# Tuning a minibinder against a BON domain-containing protein

The target was a BON domain-containing protein from Pseudomonadota.

Target sequence: MRALLLATLLSMPAQAATPAEIDYAVQGILAREGVRFVTYEVDETGRVHLLSGHNEPAWRIEKAVEALQSHPDIAELVWTPLDTEFCPIR

Starting binder: SNRYIKFYGIFEDEDGNEVVYTVEQSLEEALALLRAINGASAARVLEVIERRFKDEGPREWFKQALKNDPEGAIAFFNQLVQYLEENQ

This is the structural model for those sequences.
């Protein structure tokens, strides 16, 4: 009886963050890093697509991207800087 | 599909406090909006925004984006519509 209860507790799955929980974390990180204007999407798999424009300094958005990439609930971060004169290969 | 796009912004309220705001739209709503303002002047963009949004938050988000750097904001919206159409 006790071995069964212990095995049940040990086999309980960890809860994955929902897209809404990930969205909340994204907004917290953007606010903490001082990002003022971006567009983003959180998809059903926990992937974040961040699109930035000319009105965000590169150093600030890069710092926010680094923080997003290190967040444990964000499965993947894709950053698309739209302000790069259409030359994303750098 | 059930894709949602967020426009994220920080603006100051009347007391000088920073307020984080997002404007959430479905992919279809976002494309319709961005197509309607594609190639438009800042004044025309604001006219479209006032018809599409009744709430002050979304209206203020676009006003703030255009106030500080109108050319940069318009370029961002034009590039965003191109990106979203290519990546539907």
């Amino acid at each position: 009886m006790r071995a069964l209860l212990l095995a049940t507790l040990l086999s309980m799955p960890a809860q994955a963050a929902t897209p809404a929980e990930i969205d909340y974390a994204v907004q917290g990180i953007l606010a903490r890093e001082g990002v003022r204007f971006v567009t983003y999407e959180v998809d059903e798999t926990g992937r974040v697509h961040l699109l930035s424009g000319h009105n965000e300094p590169a150093w600030r958005i890069e710092k926010a991207v680094e923080a997003l990439q290190s967040h444990p609930d964000i499965a993947e971060l894709v950053w698309t800087p739209l302000d790069t004169e259409f030359c994303p290969i750098r | 599909s059930n894709r949602y796009i967020k426009f994220y912004g920080i603006f100051e309220d009347e007391d000088g406090n920073e307020v984080v705001y997002t404007v959430e739209q479905s992919l279809e709503e976002a494309l319709a909006l961005l197509r309607a303002i594609n190639g438009a002047s800042a004044a025309r963009v604001l006219e479209v925004i006032e018809r599409r949004f009744k709430d002050e938050g979304p209206r203020e988000w676009f006003k703030q984006a255009l106030k500080n750097d109108p050319e940069g904001a318009i370029a961002f919206f034009n590039q965003l519509v191109q990106y979203l159409e290519e990546n539907q």

All structures and outcomes here were computed by a prediction model rather than measured in an assay.

## The binder's fourth helix

The F76W variant's affinity probably sank below that of the reference, the best design so far. Binder Phe76 had rested on the target's Thr39, Leu51, Ser52, Gly53 and Leu82. Tryptophan kept these, reached Phe37, Val38, Thr84 and Phe86, and hydrogen-bonded to Thr39. However, the binder shifted and lost contacts elsewhere, suggesting that the larger ring fitted only at its neighbours' expense.

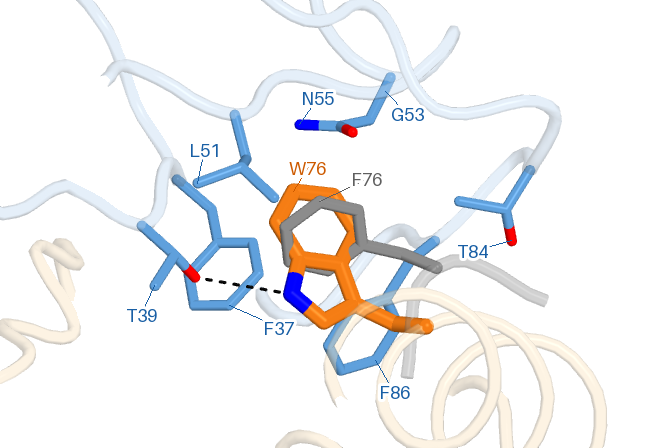
F76W, with the old side chain in gray, the new one in orange and target residues including Phe37, Thr39 and Leu51 in blue. The close-ups each come from a single predicted structure, whose polar contacts are dashed; a bond that most other predictions lack is treated as absent in the text.

The model estimated that L80Y greatly diminished binding. Leu80, one turn along the helix, had touched the target's Thr39 and Leu82. Tyrosine traded Leu82 for Leu51, and the binder again moved, perhaps because a rigid ring suited this space poorly.

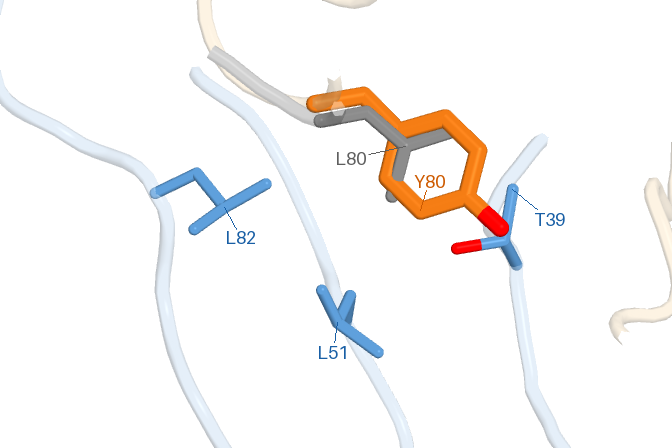
L80Y with target Thr39, Leu51 and Leu82.

Swapped into the reference, L80K severely impaired predicted binding. Lysine hydrogen-bonded to the target's Thr39 but gave up leucine's packing against Thr39 and Leu82. A charged group was presumably a poor replacement for that nonpolar contact.

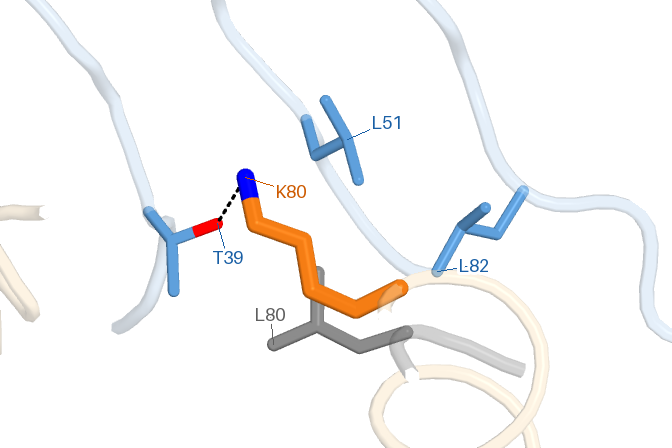
L80K with target Thr39, Leu51 and Leu82.

## The paired strand and its surroundings

With Y8V, the design was likely a poorer binder than the reference. Tyr8 sat on the binder's first strand, which paired with the target's strand around Val38. Valine kept the backbone hydrogen bond to Val38 and still touched Leu30 and Tyr40. It lost the packing on Gln27 and Val38 and the hydrogen bond to Ala31's backbone, so it was probably too short for this site between the target's helix and strand.

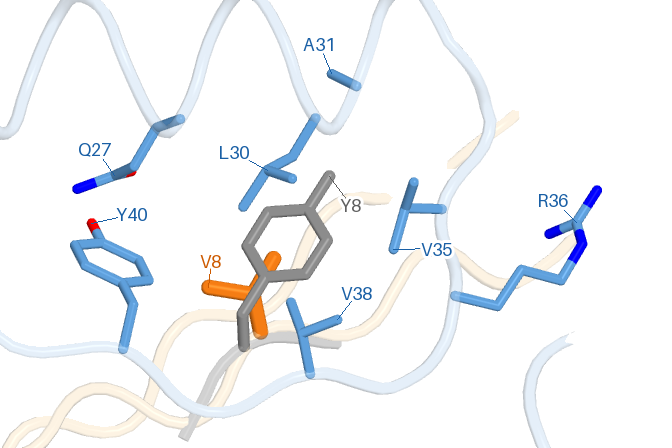
Y8V with target Gln27, Leu30, Ala31, Val38 and Tyr40.

The model suggested that A65K left affinity where it was. Alanine and lysine at this position in the binder's third helix both lay against the target's Phe37, and the added charge found no partner. The reference was kept.

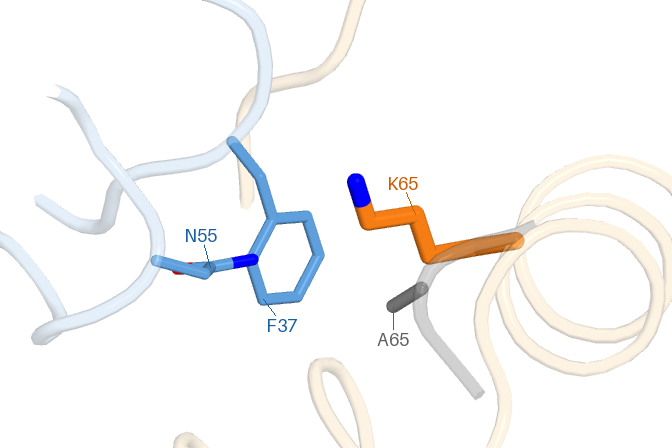
A65K with target Phe37 and Asn55.

The R3A variant was predicted to bind far more weakly than the reference. Arg3, in the binder's N-terminal loop, had packed against the target's Glu41 and formed a salt bridge with it. Alanine touched Asp43 instead, the binder shifted, and its Phe76 slipped off the target's Thr39 and Leu51. The charge pair may have anchored this end of the interface.

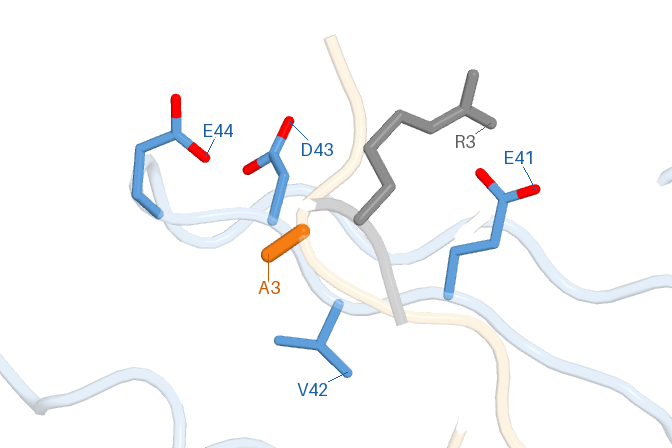
R3A with target Glu41, Val42, Asp43 and Glu44.

## Along the fourth helix

The Q79E variant's affinity probably rose above that of the reference. Glutamate lay against the target's Leu82, as glutamine had, but brought a negative charge close to the target's Asp83, so the local contacts did not explain the gain. Elsewhere, binder Tyr8 reached target Val35, Thr22 hydrogen-bonded to target Gln27, and Phe76 exchanged target Leu51 for Val38. This variant became the reference.

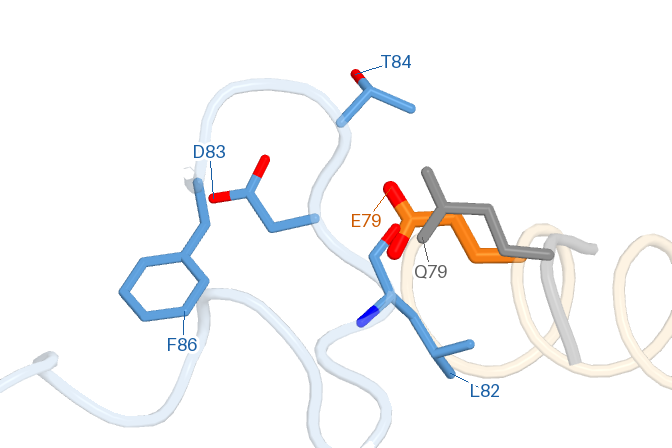
Q79E with target Leu82, Asp83, Thr84 and Phe86.

The model estimated that G72L did not change binding. Binder Gly72 had only grazed the target's Phe37 and Asn55, while leucine settled against Asn55. A nonpolar side chain presumably had little to gain from this polar loop residue, and the substitution was not kept.

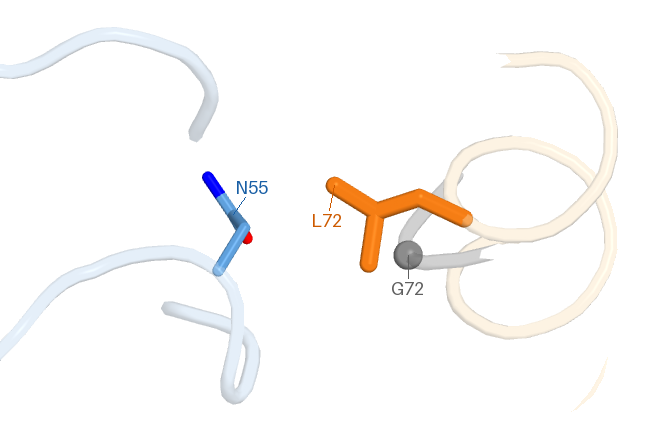
G72L with target Asn55.

Introduced into the reference, L80F sharply impaired predicted binding. In this background, Leu80 touched only the target's Leu82. Phenylalanine left it for Thr39, Tyr40 and Leu51. Tyrosine, lysine and phenylalanine had all lost the Leu82 contact, which suggested that leucine's shape mattered and hydrophobicity alone was not enough.

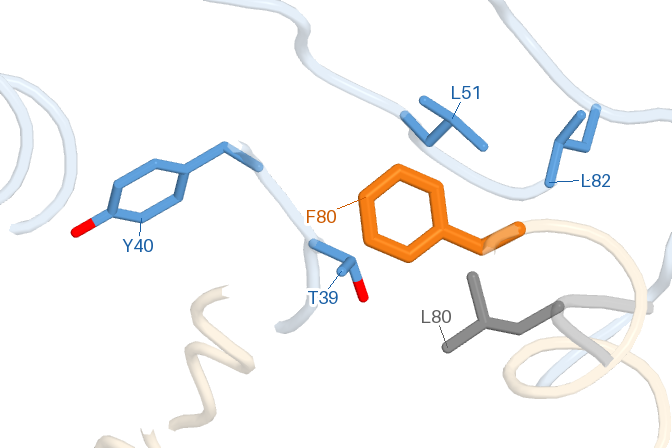
L80F with target Thr39, Tyr40, Leu51 and Leu82.

## Around the target's helix and the Arg36 loop

Y8M likely made a poorer binder than the reference. Methionine preserved the strand pairing and the packing on the target's Gln27, Leu30 and Val38. It lost Val35, Tyr40 and the hydrogen bond to Ala31, and binder Thr22 also came away from Gln27. A slender, flexible chain apparently could not cover the site as a ring did.

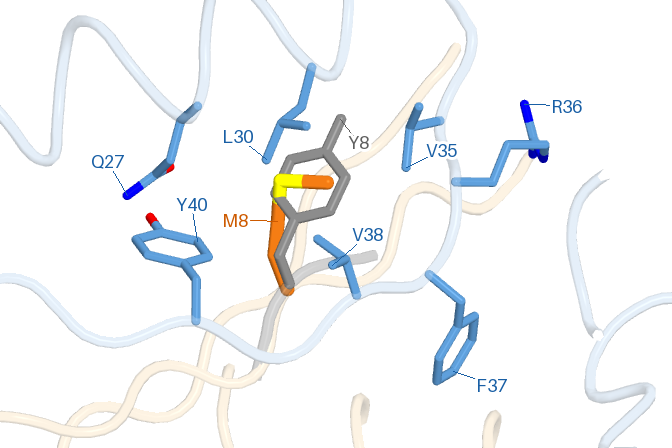
Y8M with target Gln27, Leu30, Val35, Val38 and Tyr40.

According to the model, D69E left affinity about the same. Asp69, in a binder loop, had sat at the fringe of the target's Phe37 and Asn55. The longer glutamate reached Phe37, but a few contacts disappeared elsewhere, possibly offsetting this. The reference stayed unchanged.

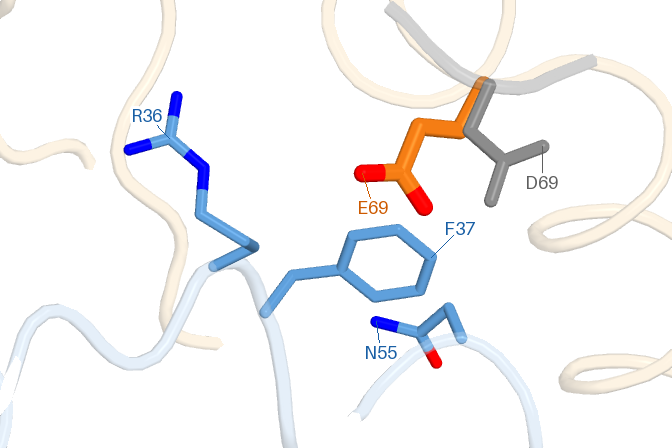
D69E with target Arg36, Phe37 and Asn55.

The E18W variant was expected to bind more weakly than the reference. Glu18, on the binder's second strand, had formed a salt bridge with the target's Arg36. Tryptophan packed against that arginine instead. Aromatic rings can interact well with arginine, but here the charge pair seemed more useful.

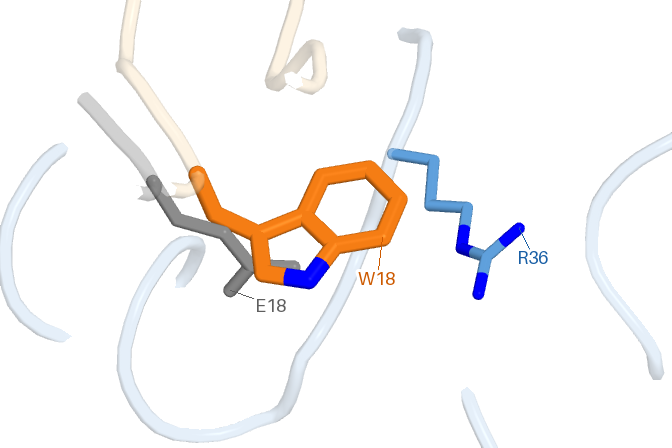
E18W with target Arg36.

## The surface around the target's Gly53

The F76E variant's affinity probably stayed level with that of the reference. Binder Phe76 had covered the target's Phe37, Val38, Thr39, Ser52, Gly53 and Leu82, whereas glutamate touched only Gly53. New contacts from binder Ile5 to target Glu41 and from Tyr8 to target Arg36 may have compensated, though the tolerance was hard to explain. Taken with F76W, it suggested that extra bulk here was more costly than lost packing. Phenylalanine was retained.

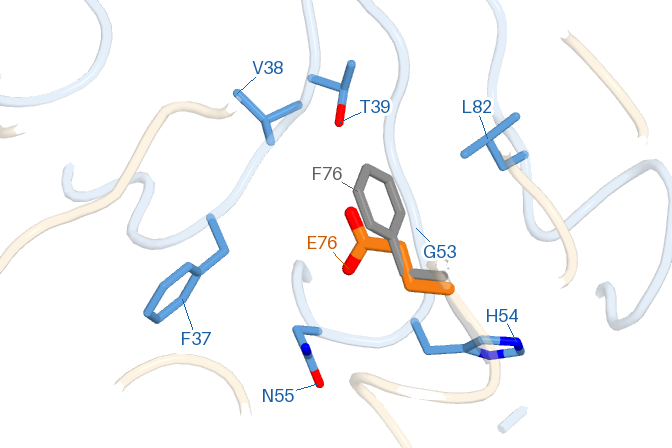
F76E with target Phe37, Val38, Thr39, Gly53 and Leu82.

## The patch around the target's Gln27

The model estimated that T22Q diminished binding. Thr22, on the binder's second strand, had both packed against and hydrogen-bonded to the target's Gln27. Glutamine kept only the hydrogen bond, while binder Tyr8 lost its contacts with target Ala31 and Val35. The compact threonine probably allowed a closer fit.

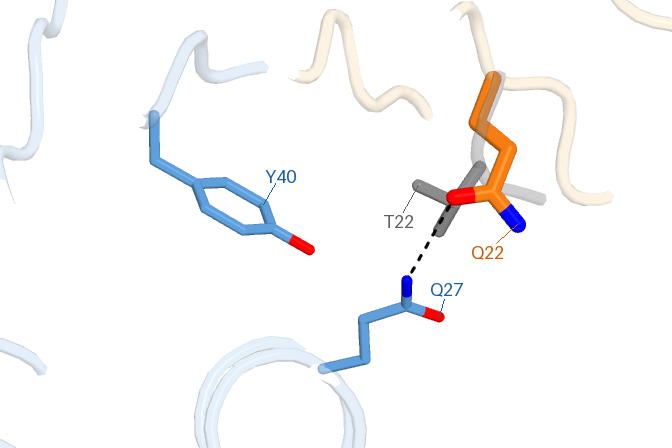
T22Q with target Gln27 and Tyr40.

Swapped into the reference, Y8F boosted predicted binding. Removing the hydroxyl ended the hydrogen bond to the target's Ala31 backbone, but phenylalanine packed on Ala31 instead. It also kept Gln27, Leu30, Val35, Val38, Tyr40 and the strand pairing. Alongside the valine and methionine results, this implied that the ring was what counted, and that this largely nonpolar site was better off without the hydroxyl. Y8F joined Q79E in the reference.

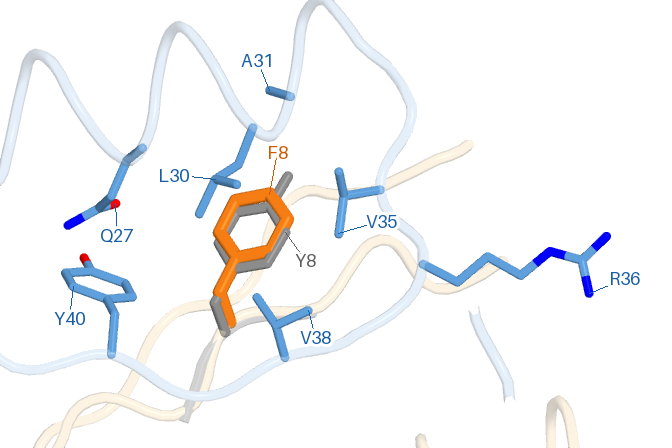
Y8F with target Gln27, Leu30, Ala31, Val35, Val38 and Tyr40.

## Position 74 in the fourth helix

With I74V, the binder was likely on par with the reference. Neither isoleucine nor valine made a consistent contact with the target, so losing a methyl group had little to alter at the interface. The substitution was not carried forward.

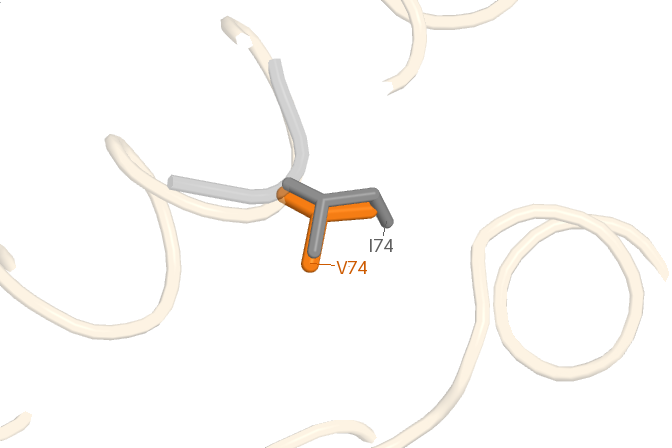
I74V, with no target residue close enough to be drawn.

## What the predictions favor for this target

The best design was Y8F/Q79E, which had a confidently modelled interface and was predicted to bind far better than the starting binder.

Final binder: SNRYIKFFGIFEDEDGNEVVYTVEQSLEEALALLRAINGASAARVLEVIERRFKDEGPREWFKQALKNDPEGAIAFFNELVQYLEENQ

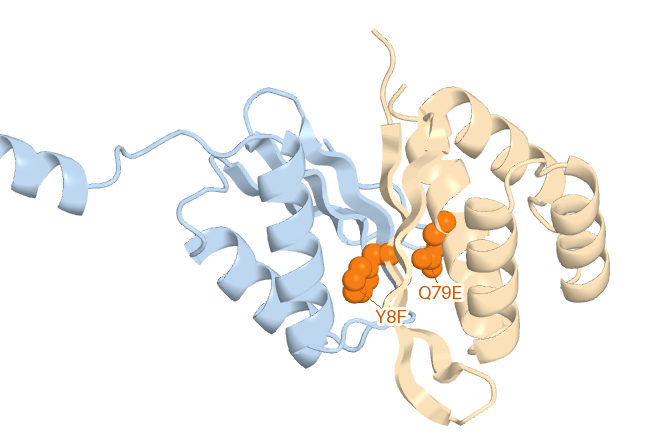
The whole final complex, with the target in pale blue, the binder in pale orange and side chains that differ from the start as orange spheres.

The predictions favored a binder strand paired with the target's backbone at Arg36, Val38 and Tyr40, through binder Ile10, Phe8 and Lys6. Position 8 did best with an aromatic ring lacking a hydroxyl, spread between the target's helix and strand. Beside it, the small, polar Thr22 suited the target's Gln27.

On the fourth helix, the model strongly preferred leucine at position 80, against the target's Leu82. It also favored glutamate over glutamine at 79, which in the final model hydrogen-bonded to the target's His54. Among the other charges, binder Arg3 opposite target Glu41 mattered greatly. Glu18 was also worth keeping, although its salt bridge to target Arg36 was not among the final model's contacts.

The substitutions to avoid were rings or lysine at 80, tryptophan at 76 or 18, valine or methionine at 8, glutamine at 22 and alanine at 3. Positions 65, 69, 72 and 74 tolerated the changes tried, as did 76 with glutamate. Touching more of the target did not by itself improve predicted binding.